Client: The target is a lactoylglutathione lyase family enzyme from Prochlorococcus: MPLMNINFVIASENPKELSDFYAKVNSDKANKGLNATHYFISINNRSKIHFYRPNENHEWQRKGNSTSLCFQGEPSEDPSKMIERWISEILKIGGSVMGIPKLANFGAEQWILDPEGNKFLILVPYLSKGSDLDALM

The starting minibinder is: MRVYVIARLPNGEKVALPLDSDTLRVLSAEKNPDLSRGYFDATVEIDGKELPVRLPLADAFLN

Folding the sequences together gives this model.
């Protein structure tokens, strides 16, 4: 029975630095891959987010596109306050915001641009909604 | 790390798939998808239930 794992690739001019950005967003650590132009972050033992520098053999596949990634922070009694704190930390490490925070019944969410212009989502749920994300999106 | 992929159901509704979950498995996936669509079809299993999903081609891949 074949096992398939979902992985991600983000083309990056500066893989080490961009992987460090995403690692810091998640209080995690980036790992060096096969060479100096490849880094990754492990999601679990089966799936990774890879950061590659394009070259003559591997051209830019999808520049400037949004990612499909959503990172969830700790559930909170005050998601708006906590997401603003998270945004503040992200700004310090080179990220920027897209639009304004959206507060919904499941929590607060914000679209973020990484230092190279890729879009991803962050989310802080209410304490009672921490495991029910798919039901609310 | 708590991370989700934002995918779509066949009816177009969004679904967040918990990538860090031990109970998420990819059962099957479309081979050689048409790149112009921006997604590929797959069937995942979450907590013992099968769910057809459309995974984004821009940044997601299976190995």
């Amino acid at each position: 029975m074949p096992l398939m794992n979902i992985n991600f690739v983000i083309a990056s001019e500066n893989p080490k630095e961009l992987s460090d950005f995403y690692a810091k967003v998640n209080s995690d650590k980036a790992n060096k891959g096969l060479n100096a132009t490849h880094y990754f972050i492990s999601i679990n033992n089966r799936s990774k987010i890879h950061f590659y520098r394009p070259n003559e053999n591997h051209e830019w596949q999808r520049k400037g596109n949004s990612t499909s990634l959503c990172f969830q922070g700790e559930p909170s009694e005050d998601p708006s306050k906590m997401i603003e704190r998270w945004i503040s930390e992200i700004l310090k490490i080179g990220g920027s915001v897209m639009g304004i925070p959206k507060l919904a019944n499941f929590g607060a969410e914000q679209w973020i641009l990484d230092p190279e212009g890729n879009k991803f989502l962050i989310l802080v749920p209410y304490l009672s909604k921490g495991s029910d994300l798919d039901a609310l999106m | 790390m708590r991370v989700y992929v934002i995918a779509r159901l066949p009816n177009g509704e969004k679904v967040a798939l918990p990538l860090d979950s031990d109970t998420l498995r990819v059962l099957s996936a479309e081979k050689n998808p048409d790149l112009s669509r921006g997604y590929f079809d797959a069937t995942v299993e979450i907590d013992g239930k099968e769910l057809p999903v459309r995974l984004p081609l821009a940044d997601a891949f299976l190995n």

Consultant: All structures and binding outcomes here are computed predictions, not measurements.

Client: The binder's Phe61 rests against target Asn7, Phe8, Val9 and His50, and its Leu62 against target Ile6. What does mutating phenylalanine 61 and leucine 62 to alanine do to binding?

Consultant: It weakens predicted binding. No reliable pose emerges, probably because methyl groups cannot cover the same surface.

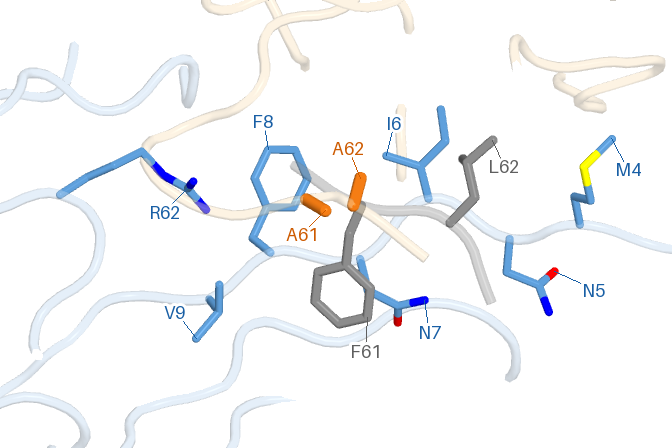
Phenylalanine 61 and leucine 62 to alanine, overlaid near target Ile6 and Phe8, with old side chains gray, new ones orange and target residues blue. In every panel, a dashed line is a polar contact in that particular model; some don't hold up in repeat predictions, and the text doesn't count them.

Client: Do serine 21 to tyrosine and leucine 24 to tryptophan help or harm? Both original backbones hydrogen-bond to target Arg46.

Consultant: They harm predicted binding greatly. The mutant's placement is uncertain; perhaps the large rings crowd this turn.

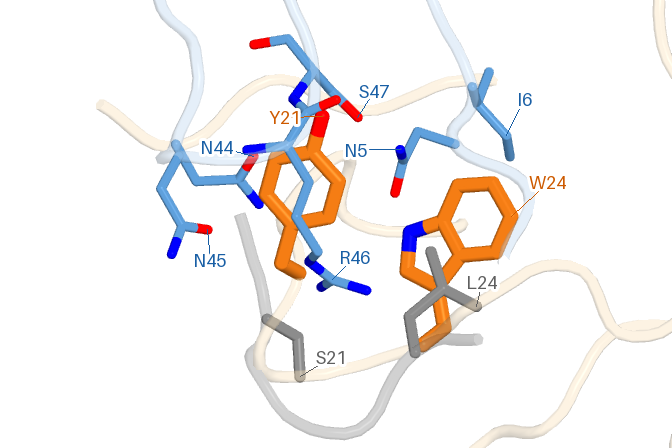
Serine 21 to tyrosine and leucine 24 to tryptophan, overlaid near target Arg46.

Client: Binder Met1 touches target Asn26, Asp28, Ile41 and Ile43, while binder Ile6 touches target Ser68, Cys70 and Met137. Would methionine 1 to asparagine and isoleucine 6 to valine help or hurt?

Consultant: Hurt badly, by prediction, leaving no convincing pose. Both remove nonpolar surface, which may loosen the first strand's hold.

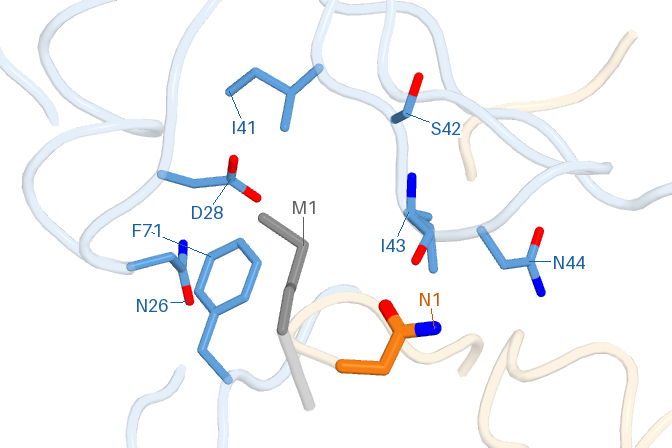
Methionine 1 to asparagine, overlaid near target Ile41 and Ile43.

Client: Would valine 3 to leucine and leucine 62 to isoleucine make the binder better? The valine meets target Ile43 and Phe71, the leucine target Ile6.

Consultant: Probably not; it is predicted to be far worse. No dependable arrangement appears. Both stay hydrophobic, so shape presumably matters at one or both sites.

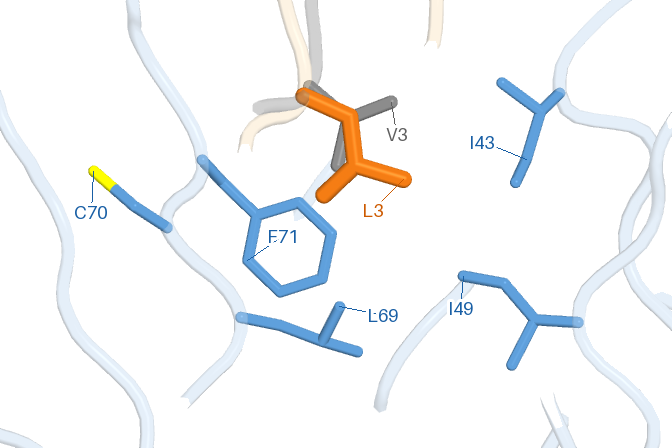
Valine 3 to leucine, near target Ile43 and Phe71.

Client: Binder Lys14 touches target Met137. Binder Asp59, in a loop, contacts target Phe8 and hydrogen-bonds to target Val9 and Ser68. Is lysine 14 to proline with aspartate 59 to asparagine an upgrade?

Consultant: Yes, a predicted upgrade, and it becomes the working design. Binder Pro14 only grazes target Met137. Binder Asn59 gives up the Ser68 bonds, gains another to target Val9's backbone and touches target Thr67. Its amide can donate a hydrogen bond, unlike aspartate, which may help, though neither mutation is isolated. Target Arg46 also trades its bond with binder Leu24 for a salt bridge with binder Asp22.

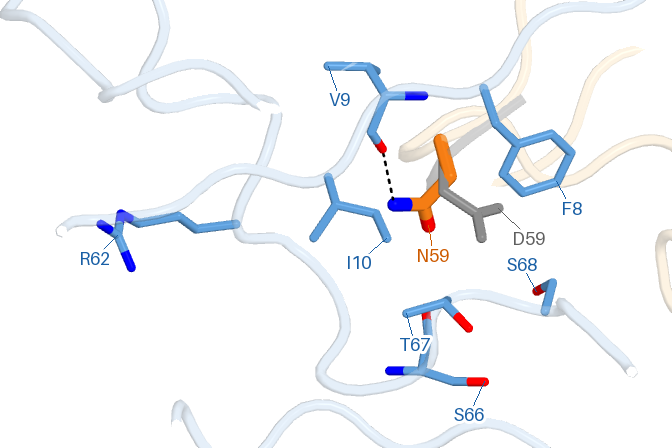
Aspartate 59 to asparagine, near target Val9, Thr67 and Ser68.

Client: Are valine 5 to glutamine and leucine 19 to lysine likely to strengthen binding? Both originals contact target Phe8, and the leucine also meets target Ile6 and Ile43.

Consultant: No, predicted binding falls sharply. The mutant finds no clear placement, plausibly because burying an amide and a charge against this oily patch is costly.

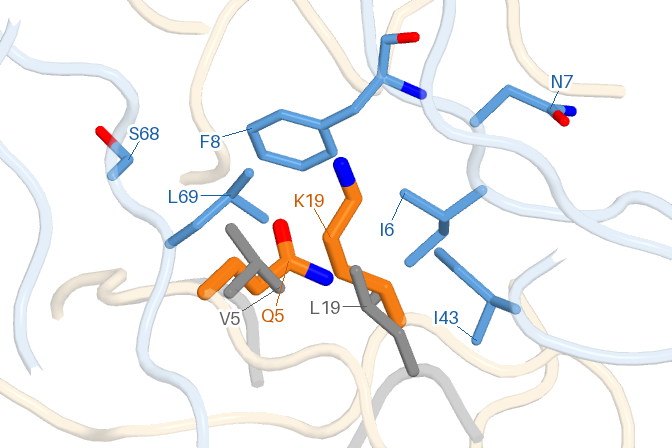
Valine 5 to glutamine and leucine 19 to lysine, overlaid near target Phe8 and Ile43.

Client: What do leucine 27 to valine and leucine 57 to phenylalanine do? The first leucine skims target Met4; the second has no lasting target contact.

Consultant: They weaken predicted binding. Both positions stay peripheral, while binder Val26 and Leu62 gain interactions with target Met4. The contacts don't explain the decline.

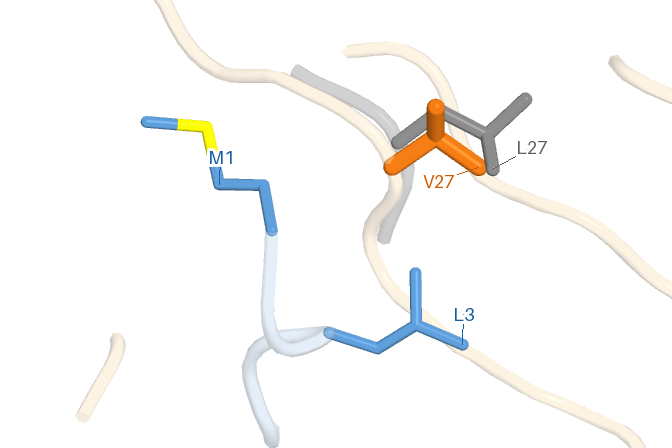
Leucine 27 to valine, near target Met1 and Leu3.

Client: Binder Asp22 pairs with target Arg46, and binder Leu27 brushes target Met4. Do aspartate 22 to methionine and leucine 27 to glutamate help or harm?

Consultant: They do considerable predicted harm. The methionine hardly reaches target Ile6, and the glutamate finds no stable partner. The binder shifts, its Ile6 leaving target Cys70 and Leu121. Losing the salt bridge may contribute.

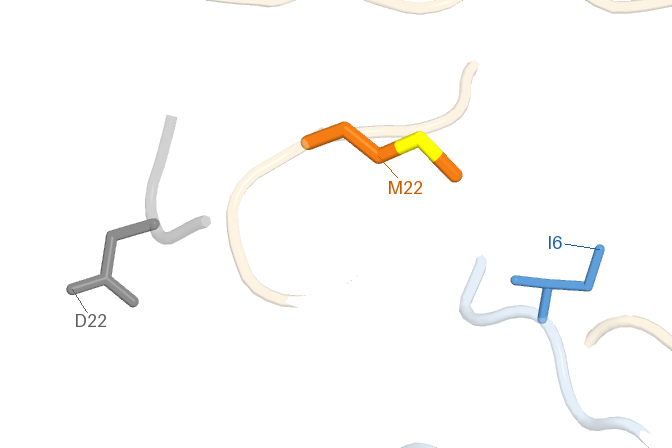
Aspartate 22 to methionine, overlaid near target Ile6.

Client: In the binder's loop, Leu19 sits against target Ile6, Phe8 and Ile43, and Asp20 grazes target Ile43 and Asn44. Would leucine 19 to isoleucine and aspartate 20 to histidine help or hurt?

Consultant: Help greatly, by prediction, so both join the working design. Each keeps its predecessor's partners. Binder Leu55 now reaches target Ile6, while binder Asn59 leaves target Phe8. Isoleucine's branching may fit the patch better, or removing the negative charge may suit the loop; the credit cannot be divided.

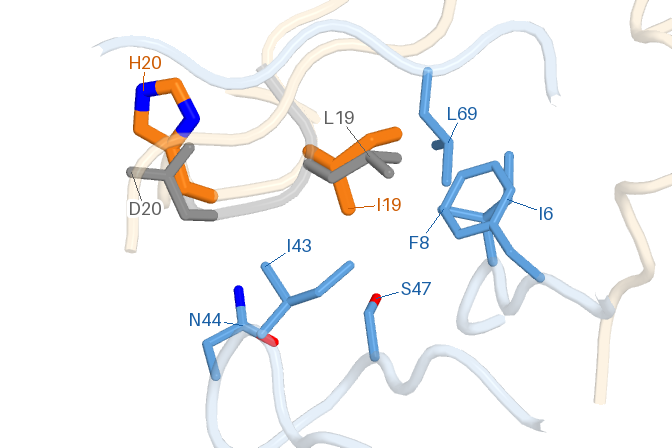
Leucine 19 to isoleucine and aspartate 20 to histidine, near target Ile6, Phe8 and Ile43.

Client: Binder Arg2 contacts target Gln72 and now forms a salt bridge with target Asp134; binder Ala29 skims target Met4. Would arginine 2 to threonine and alanine 29 to phenylalanine improve things?

Consultant: Probably not; the prediction is much worse. Threonine keeps target Gln72 and phenylalanine settles against target Met4, but the salt bridges to target Asp134 and Arg46 disappear, probably outweighing the added packing.

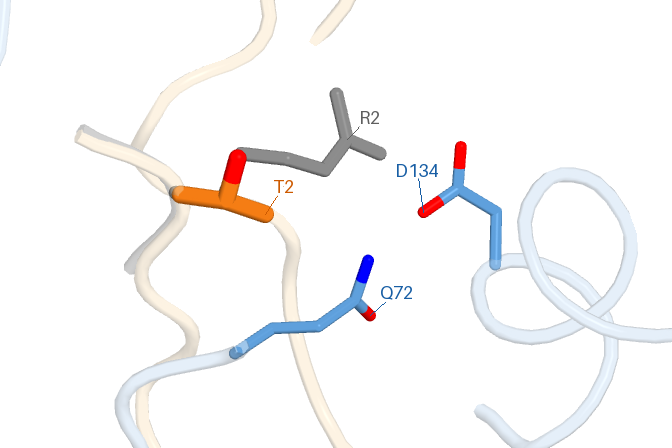
Arginine 2 to threonine, near target Gln72 and Asp134.

Client: Is arginine 2 to threonine an upgrade alongside phenylalanine 61 to glutamine? That ring currently covers target Asn7, Phe8 and His50.

Consultant: No, a large predicted downgrade. The bridge to target Asp134 goes again. Glutamine retains the backbone bond to target Asn7 but leans on target Val9 and Trp60 instead. Lost charge pairing and aromatic packing may both count.

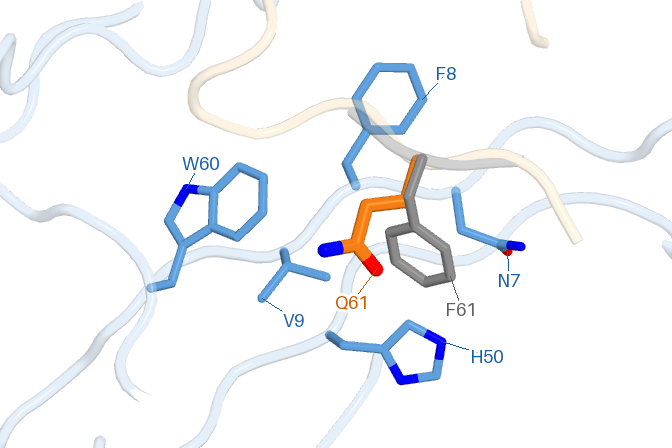
Phenylalanine 61 to glutamine, near target Phe8, His50 and Trp60.

Client: Are isoleucine 6 and proline 56 to tyrosine likely to strengthen binding? Both originals touch target Ser68, and the isoleucine also meets target Cys70, Trp111 and Leu121.

Consultant: No, expect much weaker binding. Binder Tyr6 makes no lasting contact, losing even the backbone bond to target Ser68, though binder Tyr56 hydrogen-bonds to target Thr67. The isoleucine's niche may be too tight for a ring.

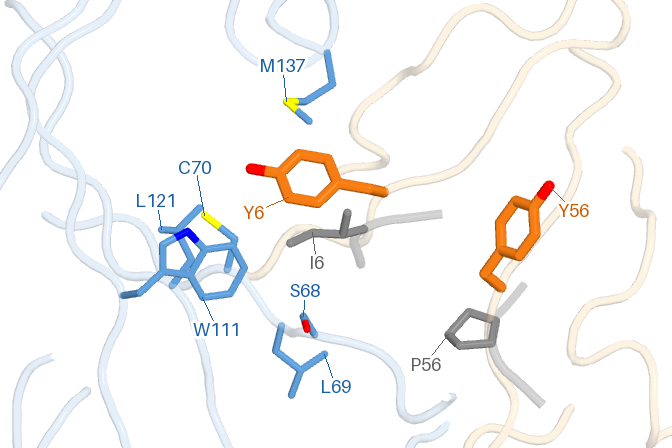
Isoleucine 6 and proline 56 to tyrosine, near target Ser68 and Trp111.

Client: What do phenylalanine 61 to leucine and leucine 62 to alanine do? The originals cover target Ile6 through Phe8, plus His50.

Consultant: They weaken modelled binding severely. Neither replacement stays in contact, suggesting that this last strand needs its large side chains to remain seated.

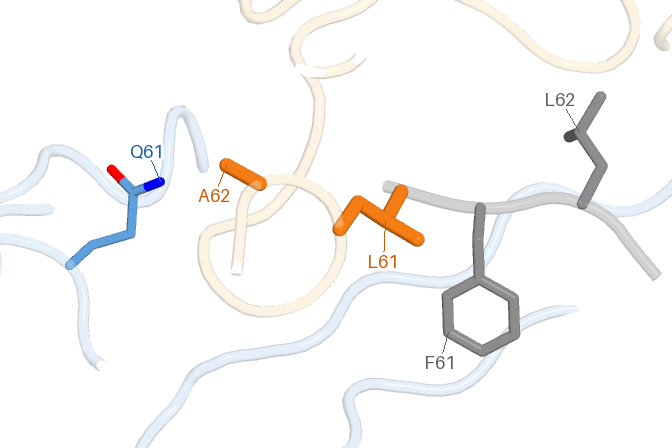
Phenylalanine 61 to leucine and leucine 62 to alanine, overlaid near target Gln61.

Client: Do arginine 2 to lysine and leucine 62 to serine help or harm? The arginine bridges to target Asp134; the leucine touches target Ile6.

Consultant: They harm predicted binding markedly. Lysine keeps the charge but misses the bridge, so arginine's reach and shape may matter. Serine meets target Met4 instead of Ile6, and binder Phe61 loses target His50.

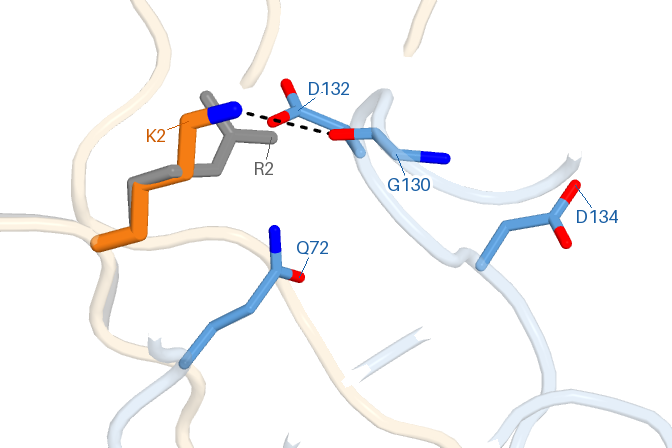
Arginine 2 to lysine, near target Gln72 and Asp134.

Client: Would leucine 62 to serine help or hurt with asparagine 63 to glutamine? The asparagine pairs backbones with target Asn5 and hydrogen-bonds to target Asn7.

Consultant: Hurt substantially, by prediction. Serine only brushes the target, glutamine has no persistent contact, and binder Asn59 loses its bonds to target Val9. The last strand seems to peel away.

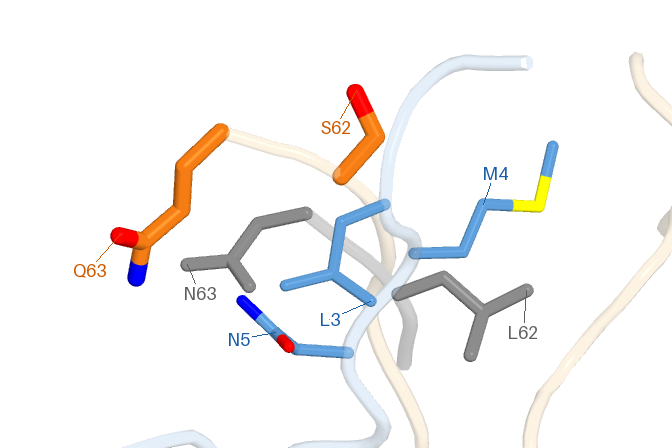
Leucine 62 to serine and asparagine 63 to glutamine, overlaid near target Met4 and Asn5.

Client: Would asparagines 59 and 63 to leucine make the binder better? The first bonds to target Val9, the second to target Asn5 and Asn7.

Consultant: Probably not; predicted binding is far worse. The pose moves and those bonds vanish, leaving the leucines against target Phe8 and Met4. Nonpolar side chains apparently cannot stand in for this pair of amides.

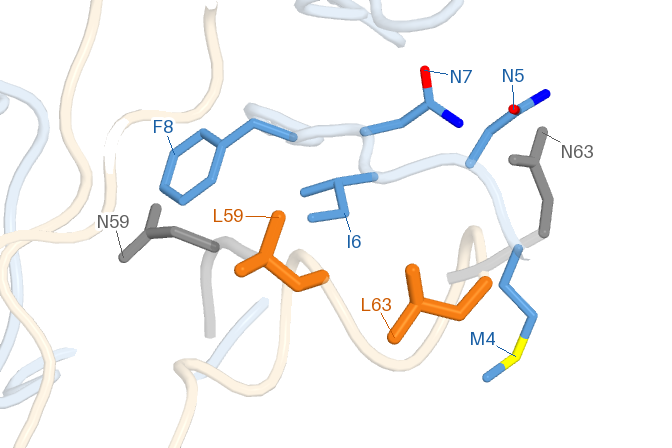
Asparagines 59 and 63 to leucine, overlaid near target Met4 and Phe8.

Client: Are isoleucine 19 to leucine and histidine 20 to isoleucine likely to strengthen binding? Binder Ile19 contacts target Ile6, Phe8 and Ile43; binder His20 skims target Ile43 and Asn44.

Consultant: No, predicted binding drops steeply. Leucine keeps the same partners and the new isoleucine grazes target Asn44, but binder Asp22 loses its salt bridge and binder Leu55 leaves target Ile6. Either mutation may subtly reposition the loop.

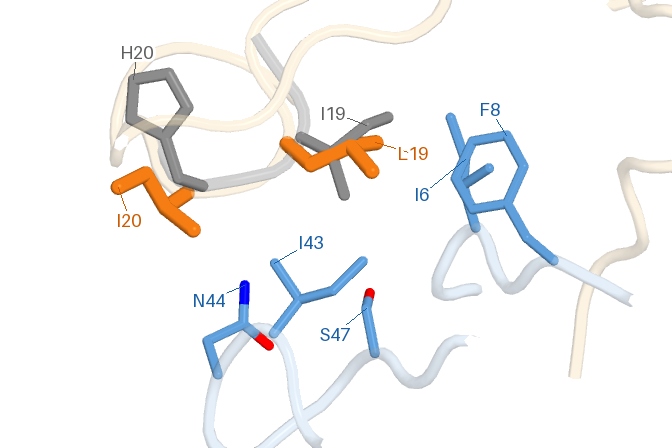
Isoleucine 19 to leucine and histidine 20 to isoleucine, near target Ile43 and Asn44.

Client: Which design comes out best?

Consultant: The working design, predicted to bind far better than the start, carries lysine 14 to proline, leucine 19 to isoleucine, aspartate 20 to histidine and aspartate 59 to asparagine: MRVYVIARLPNGEPVALPIHSDTLRVLSAEKNPDLSRGYFDATVEIDGKELPVRLPLANAFLN

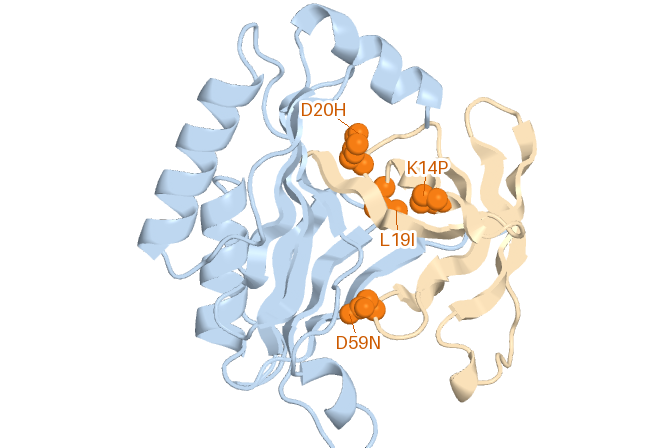
The final complex, with the target pale blue, the binder pale orange and the mutated side chains as orange spheres.

Client: What does this target want from a binder?

Consultant: The predictions favor backbone pairing along two target strands: binder residues 2, 4 and 6 with target Gln72, Cys70 and Ser68, and binder residues 59, 61 and 63 with target Val9, Asn7 and Asn5.

They favor closely fitted nonpolar side chains at binder Met1, Val3, Val5, Ile6, Ile19 and Leu62, plus an aromatic ring at 61, together covering target residues such as Ile6, Phe8 and Ile43. The favored polar groups are binder Arg2 facing target Asp134, binder Asp22 facing target Arg46, and short amides at 59 and 63. Keep binder Pro14 with Asn59, and Ile19 with His20, since paired mutations leave individual contributions uncertain.

They disfavor polar groups on the hydrophobic patch, smaller side chains on the last strand, broken salt bridges, and bulky rings at binder positions 6 and 56 or 21 and 24. Even chemically similar replacements deserve caution.